The target is a DUF1311 domain-containing protein from Duganella.

Target sequence: MRQTPRDVLPINHIRRASCIAMFLTSLVPGFSFGADECDKSFPDHMSEVQCINQLNKKLDDELNIAYKAALVVRPEKDQWDIRKNSEQLRKSQRAWLKFKEENCALIGGLEGGSNLSVSEFDSRCLQEETIARTKFLRRIANGEFGG

Starting minibinder: SPSPEQPEQQLQMLMAQLLALENRLSRLKREEEYEEEDEEEEDESSGRGSAAAQQASERRAERIDELLKRFRALASRARRAYQELQRLQKRQHT

The two are predicted to dock like this:
């Protein structure tokens, strides 16, 4: 087992990426969040982007929780099949991440309009894909595909 | 005469770039977490291979740092464009 100082590389990268969401929050201080608030009109685009970014963080957290729960859903009664299932889920998740990015970039372009409009459709597509994937992962975690 | 149209177009372009950059950063964060997971799986099965994984993690960290610098610069420009738009709209109401 490799003993890597956890605080040097992986934790720092995750913390650095998370700082982006906090910076956007500072552009429009004072707004509070819920999923319903992103479905209403905003006084400006900065307020809308802030809502979208905070919703994205919530959805990503929920996805990760569901993914980790799905990875450990089986006891190792048949070690061949159970190990292949976990390995296959990891591969499927990585393929889904790439598919989501490419598919939503396509949908954003097909909707067209201004650069901001394309980016907003792209972001909404990403949210919807994440919600759908989370539901799928929860079905795996709940044992809906097997015995 | 000066008008709010040019600062408004600049603000819309900068906000589009910020959304695109946020999506790229979210992908890189997720890729880092998945690579970390793969490193843990390989360590349990073989006990080797961590040098290549560490180099890949360092390259991702450098990429994330680069994107964060660009994000901060774009956000500063967007804030200036927003303030200029507000200034021009205030002049039109006097």
């Amino acid at each position: 087992m490799r003993q890597t100082p956890r605080d040097v590389l992986p934790i720092n990268h995750i913390r650095r990426a998370s700082c982006i969401a906090m910076f956007l929050t500072s552009l429009v201080p004072g707004f509070s969040f819920g999923a319903d608030e992103c479905d209403k009109s905003f006084p400006d685009h900065m307020s809308e982007v802030q809502c979208i970014n905070q919703l994205n963080k919530k959805l990503d957290d929920e996805l990760n929780i569901a993914y980790k729960a799905a990875l450990v859903v089986r006891p190792e009664k048949d070690q061949w099949d159970i190990r292949k299932n976990s390995e296959q889920l990891r591969k499927s998740q990585r393929a889904w991440l790439k598919f989501k990015e490419e598919n939503c970039a396509l949908i954003g372009g097909l909707e067209g309009g201004s650069n901001l409009s394309v980016s907003e459709f792209d972001s909404r597509c990403l949210q919807e894909e994440t919600i759908a994937r989370t539901k799928f992962l929860r079905r795996i975690a709940n044992g809906e595909f097997g015995g | 005469s000066p008008s709010p149209e040019q600062p408004e177009q600049q603000l819309q372009m900068l906000m589009a770039q910020l959304l695109a950059l946020e999506n790229r950063l979210s992908r890189l964060k997720r890729e880092e977490e998945y690579e970390e997971e793969d490193e843990e799986e390989e360590d349990e099965s073989s006990g080797r291979g961590s040098a290549a994984a560490q180099q890949a993690s360092e390259r991702r960290a450098e990429r994330i740092d680069e994107l964060l610098k660009r994000f901060r610069a774009l956000a500063s420009r967007a804030r200036r464009a927003y303030q200029e738009l507000q200034r021009l709209q205030k002049r039109q109401h006097t």

All structures and binding changes here are computed predictions, and none comes from a laboratory measurement.

## Positions 19 and 64

What happens if we change the binder's leucine 19 to arginine and isoleucine 64 to tryptophan? Predicted affinity is lower, and no reliable pose emerges. Leu19, in the first helix, lay against the target's Val49 and Ser119, while Ile64, in the second, had no lasting contact. Burying a charge at 19 may be costly, though the tryptophan could also be responsible.

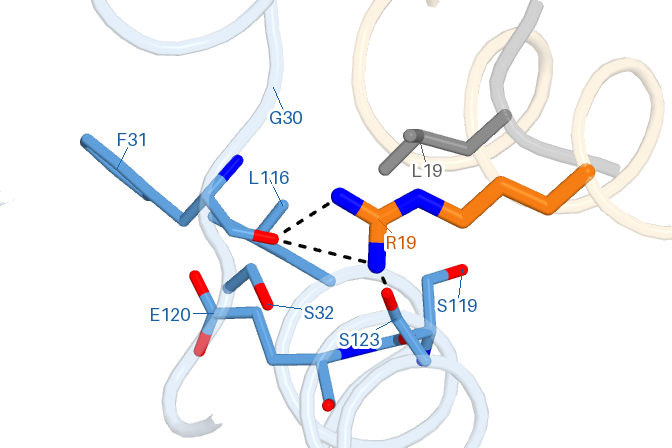
Leucine 19 to arginine near the target's Leu116, Ser119 and Glu120, with the old side chain gray, the new one orange and target residues blue. The close-ups each come from a single predicted structure, whose polar contacts are dashed; the discussion ignores those that don't recur across predictions.

## Position 27

How about arginine 27 to glycine? Predicted affinity is about the same, so the starting design stays. The salt bridge to the target's Glu101 disappears and the binder shifts, suggesting that this charge pair is dispensable.

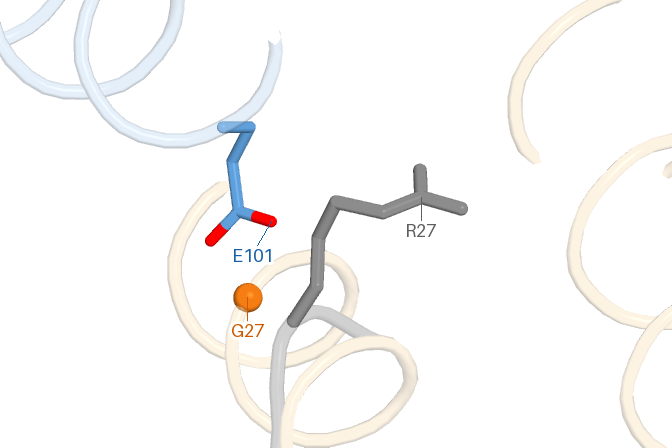
Arginine 27 to glycine beside the target's Glu101.

## Positions 31 and 50

What follows from glutamate 31 to alanine with serine 50 to leucine? The pair is predicted to destabilize the complex, leaving the pose uncertain. Glu31 only grazed the target's Leu97 and Ser50 had no steady partner, so the contacts offer little explanation.

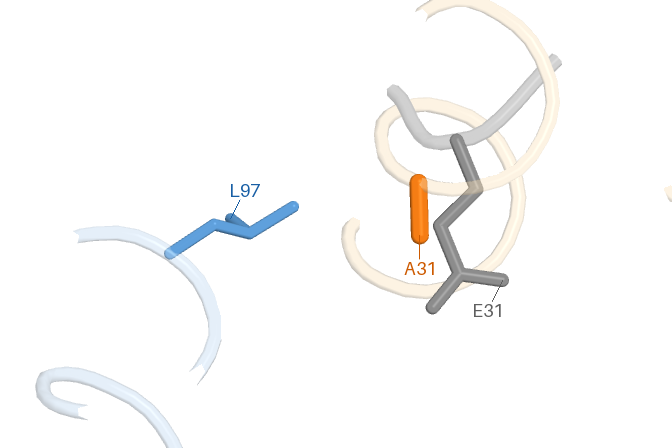
Glutamate 31 to alanine near the target's Leu97.

## Positions 12 and 27

Suppose we combine glutamine 12 to glutamate with arginine 27 to tyrosine? Predicted affinity is higher, and this becomes the running best. Residue 12 moves from the target's Leu116 to His45. Tyr27 gives up the salt bridge but rests against the target's Leu97 and Glu101, where a ring can cover nonpolar atoms. Either change could account for the gain.

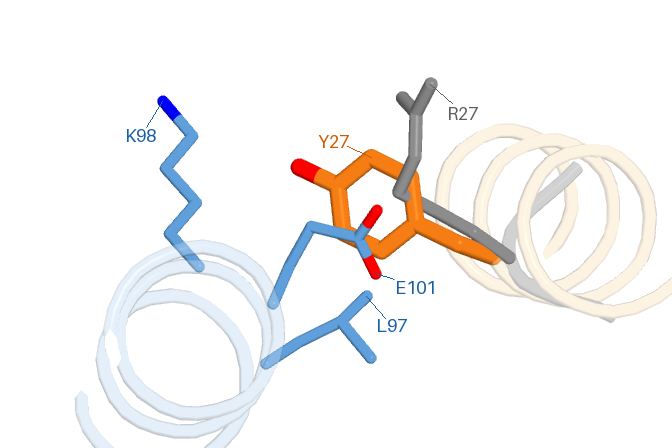
Arginine 27 to tyrosine with the target's Leu97, Lys98 and Glu101.

## Position 34

What does tyrosine 34 to glutamine do? Predicted affinity is far lower, with no dependable pose. The tyrosine nestled among the target's Tyr67, Gln93, Arg94 and Leu97 and hydrogen-bonded to Gln93. Glutamine can form hydrogen bonds too, but probably cannot fill that space as the ring does.

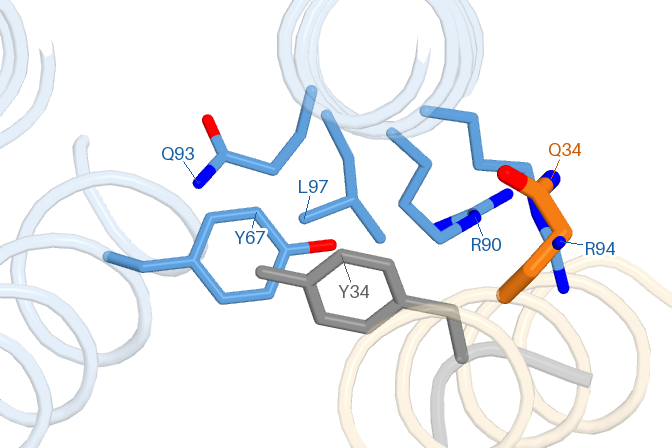
Tyrosine 34 to glutamine, laid onto the earlier pose, among the target's Tyr67, Gln93, Arg94 and Leu97.

## Position 63

And arginine 63 to glutamine, in the second helix? Predicted affinity hardly moves, and the change is not kept. Neither side chain makes steady contact with the target, which likely explains the indifference.

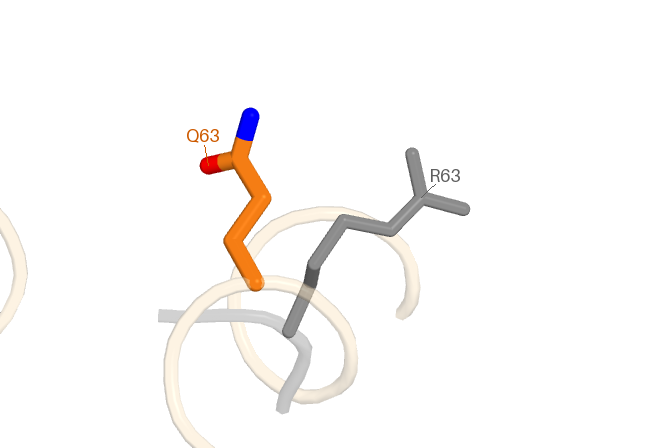
Arginine 63 to glutamine, with the old binder laid onto the new pose and no target residue close enough to draw.

## Position 16

Where does alanine 16 to glycine take us? It is predicted to stabilize the complex and joins the running best. Alanine touched the target's Leu116, whereas glycine makes a backbone hydrogen bond to Ser119. The binder's Glu12 also gains contact with the target's Ser114 and Leu116. Glycine usually weakens a helix, but here losing a methyl group may allow a closer approach.

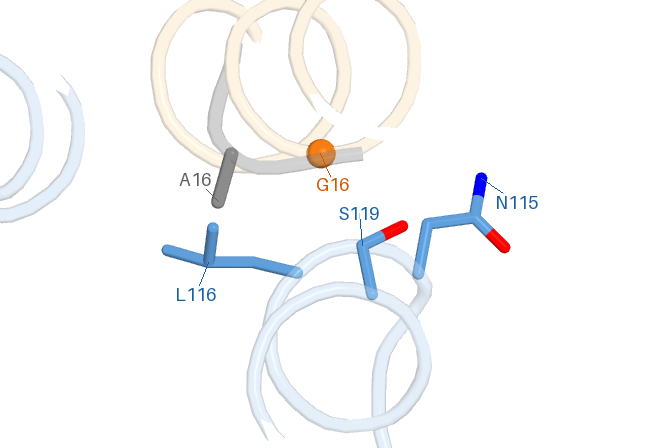
Alanine 16 to glycine, with the old binder laid onto the new pose, by the target's Asn115, Leu116 and Ser119.

## Positions 34 and 36

What about tyrosine 34 to phenylalanine with glutamate 36 to tyrosine? This variant is predicted to destabilize the complex severely, and no convincing pose is found. Phenylalanine retains the ring but lacks a hydroxyl to bond with the target's Gln93. Glu36 had no stable contact, so the hydroxyl is the likelier cause, though this is not isolated.

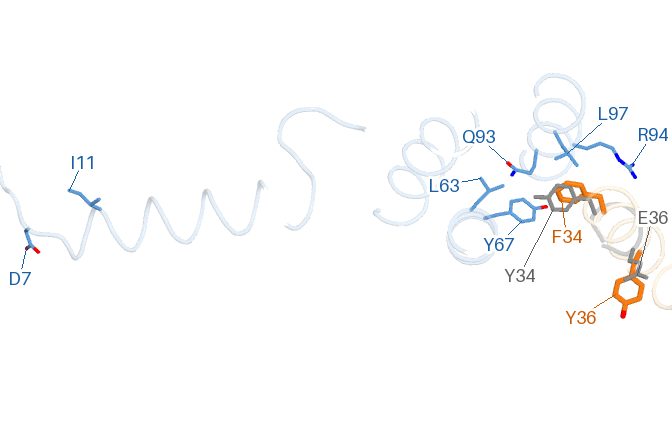
Tyrosine 34 to phenylalanine and glutamate 36 to tyrosine, with target residues including Tyr67, Gln93 and Leu97.

## Positions 12 and 34

How do glutamate 12 to asparagine and tyrosine 34 to leucine fare? Predicted affinity is much lower. Both residues keep their packing partners, but residue 12 loses its hydrogen bond to the target's Ser114, and residue 34 its bond to Gln93. Together, the variants at 34 suggest that this site needs both ring and hydroxyl.

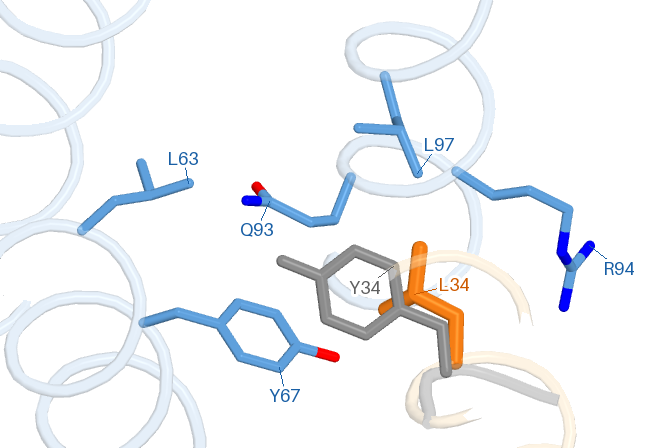
Tyrosine 34 to leucine among the target's Tyr67, Gln93, Arg94 and Leu97.

## Position 33

What should we expect from glutamate 33 to isoleucine? The change is predicted to destabilize the complex greatly. Glutamate merely brushed the target's Ile14, and isoleucine finds no steady partner. The binder shifts and its Leu19 leaves the target's Ile52, but the local contacts do not explain so large an effect.

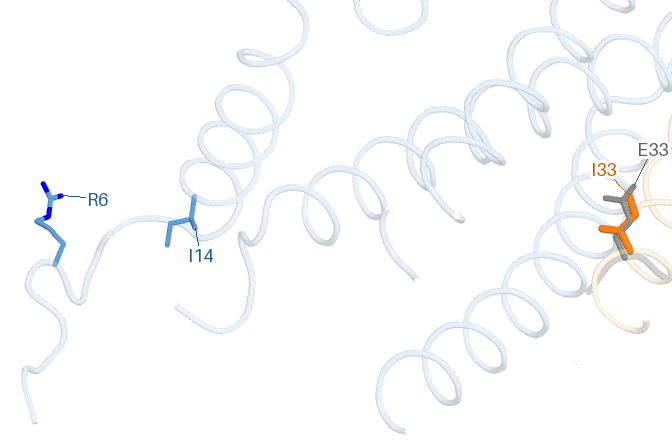
Glutamate 33 to isoleucine near the target's Arg6 and Ile14.

## Positions 13 and 19

What if we pair methionine 13 to serine with leucine 19 to phenylalanine? Predicted affinity is higher, and both changes are carried forward. Ser13 hydrogen-bonds to the target's Asn115, which methionine hardly reached. Phe19 keeps the target's Val49 and trades Ile52, Ser119 and Glu120 for Leu24, Gln50 and Leu116, a largely nonpolar setting suited to a ring.

The binder's Met15 also reaches the target's Leu24 and Leu27, although the hydrogen bonds from binder residues 12 and 16 are lost. Neither change can be credited alone.

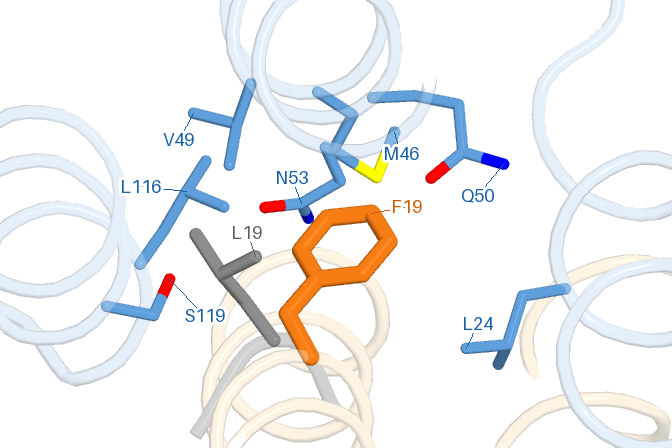
Leucine 19 to phenylalanine among the target's Leu24, Val49, Gln50 and Leu116.

## Positions 38 and 75

Now, what of aspartate 38 to glutamate with alanine 75 to lysine? Predicted affinity falls steeply. The longer acid keeps a salt bridge to the target's Arg94 but swaps Arg90 for Lys91. Ala75 sat against the target's Phe23, a contact that lysine loses as the binder shifts. A long, charged side chain may fit poorly there, though either change could be responsible.

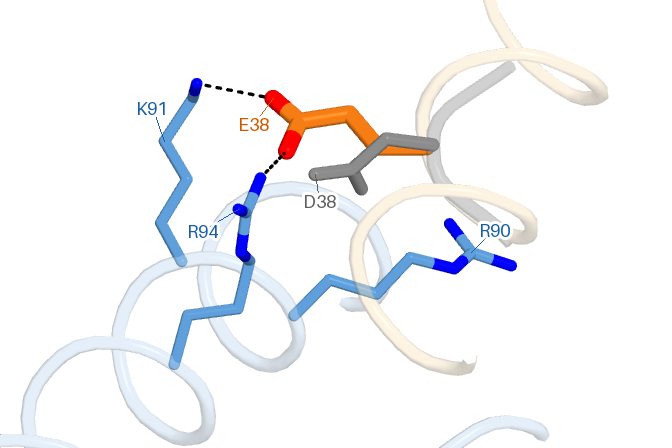
Aspartate 38 to glutamate with the target's Arg90, Lys91 and Arg94.

## Positions 41 and 54

What comes of glutamate 41 to valine with glutamine 54 to glutamate? Predicted affinity is essentially unchanged, and the running best stands. Valine still leans on the target's Arg90 without the salt bridge, and residue 54 has no steady contact either way. New packing by the binder's Glu37 on the target's Tyr67 and Arg90 may compensate.

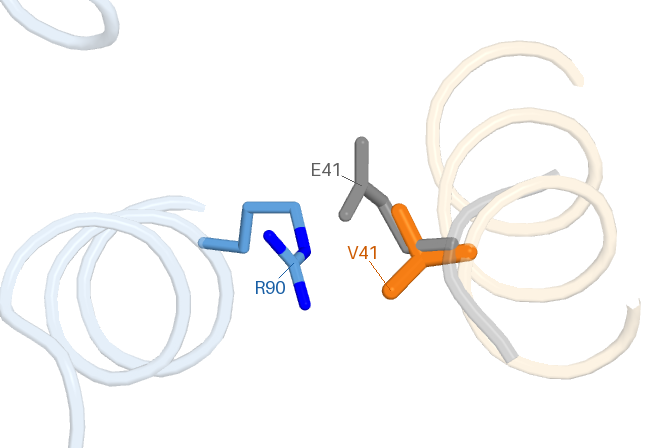
Glutamate 41 to valine beside the target's Arg90.

## Position 10

Does glutamine 10 to asparagine matter? Predicted affinity stays about level, so glutamine remains. Neither amide engages the target consistently, and no other contacts change.

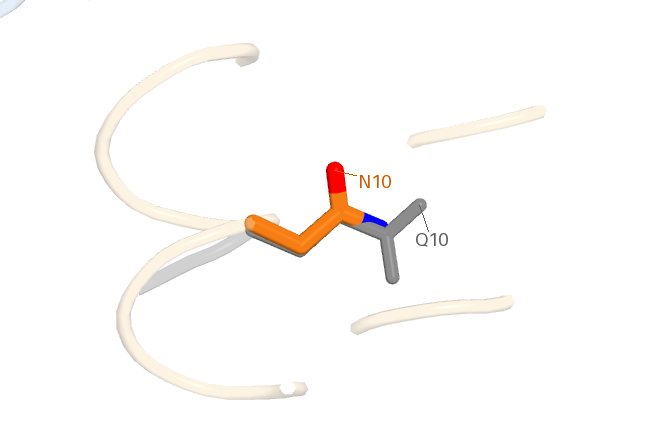
Glutamine 10 to asparagine, with no target residue near enough to draw.

## Positions 16 and 35

Consider glycine 16 to glutamine with glutamate 35 to glutamine: what results? The variant is predicted to destabilize the complex sharply and has no trustworthy pose. Gly16 lay near the target's Asn115, Leu116 and Ser119, where a long side chain may not fit, consistent with glycine's advantage over alanine. Neutralizing Glu35 also removes its salt bridge to the target's Arg94.

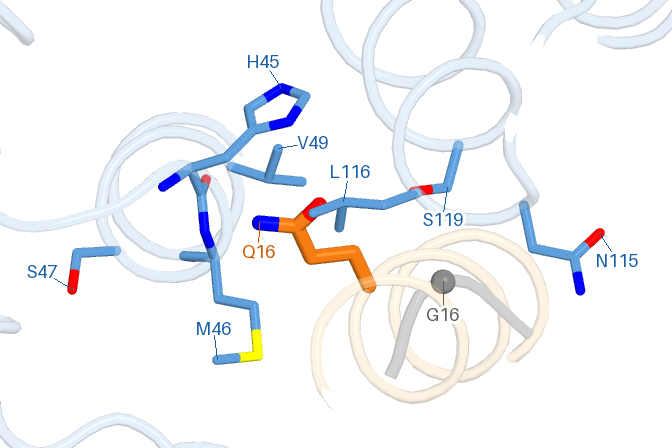
Glycine 16 to glutamine, laid onto the earlier pose, near the target's Asn115, Leu116 and Ser119.

## Positions 32 and 48

And if we change glutamate 32 to tyrosine and arginine 48 to lysine? Predicted affinity is far lower. Glu32 only skimmed the target's Ile14, and neither new residue holds a contact. The binder shifts, with its Leu11 leaving the target's Met46 and its Met15 leaving Leu24 and Leu27. That lost packing may be the cost, but why the shift occurs is unclear.

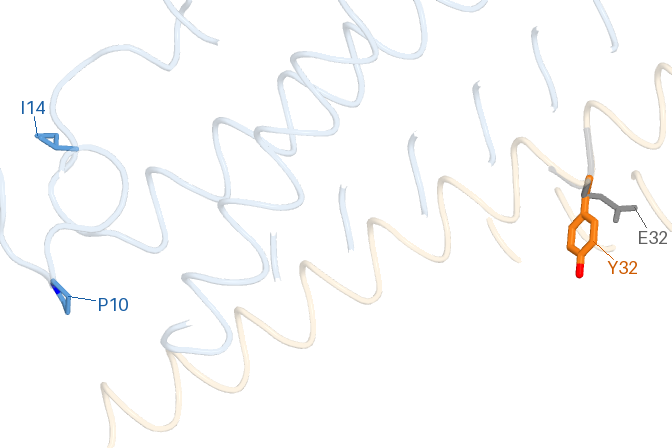
Glutamate 32 to tyrosine near the target's Pro10 and Ile14.

## Positions 30 and 68

What is the effect of arginine 30 to aspartate with leucine 68 to isoleucine? The pair is predicted to destabilize the complex strongly. Arg30 formed a salt bridge with the target's Asp60, and aspartate puts a like charge there, although the hydrogen bond to the target's Asn64 survives. Residue 68 still rests on the target's Arg16, so repulsion is the more plausible cause.

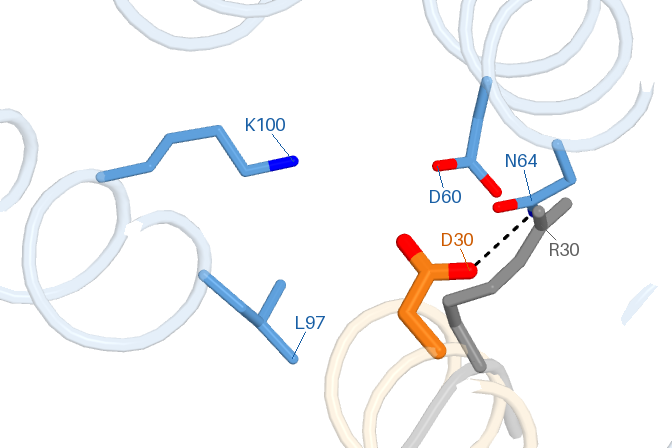
Arginine 30 to aspartate with the target's Asp60, Asn64, Leu97 and Lys100.

## What the target wants

The best design overall is the variant that adds Ser13 and Phe19 to the earlier Glu12, Tyr27 and Gly16. Its predicted affinity is far higher than the starting design's, and its interface is modelled with confidence.

Final sequence: SPSPEQPEQQLESLMGQLFALENRLSYLKREEEYEEEDEEEEDESSGRGSAAAQQASERRAERIDELLKRFRALASRARRAYQELQRLQKRQHT

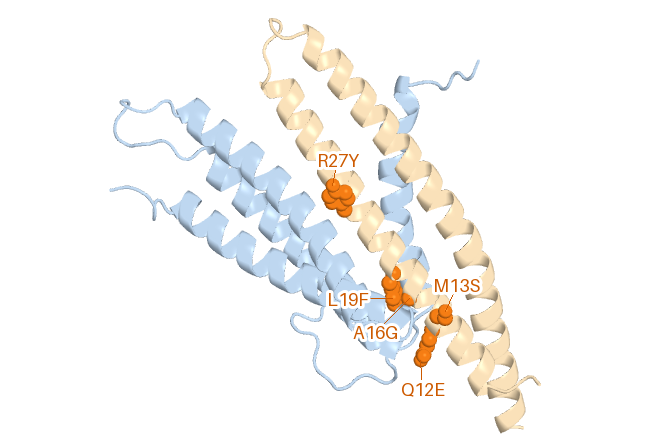
The final complex, with the target pale blue, the binder pale orange and side chains that differ from the start as orange spheres.

The predictions favor a binder whose first helix carries most of the interface. At one end, they favor Gly16 where space seems tight, with nonpolar Met15 and Phe19 against the target's Leu24 and nearby hydrophobic residues. Glu12, Ser13 and Tyr27 belong to favorable pairs of changes, though their individual contributions are unresolved.

Farther along, they favor a positive charge at binder position 30 facing the target's Asp60, tyrosine at 34 for packing and its bond to Gln93, and acids at 35 and 38 facing Arg94. The binder's second helix adds Phe71 and the small Ala75 against the target's Phe23. Binder positions 10, 41, 54 and 63 tolerate the changes tried.

The predictions argue against replacing the binder's Tyr34 or putting isoleucine at 33 and, less certainly, against bulk at 16, charge at 19 or 75, and an acid at 30. They also urge caution with the binder's glutamates 31 and 32, since variants that change them fare poorly despite their scant contact with the target.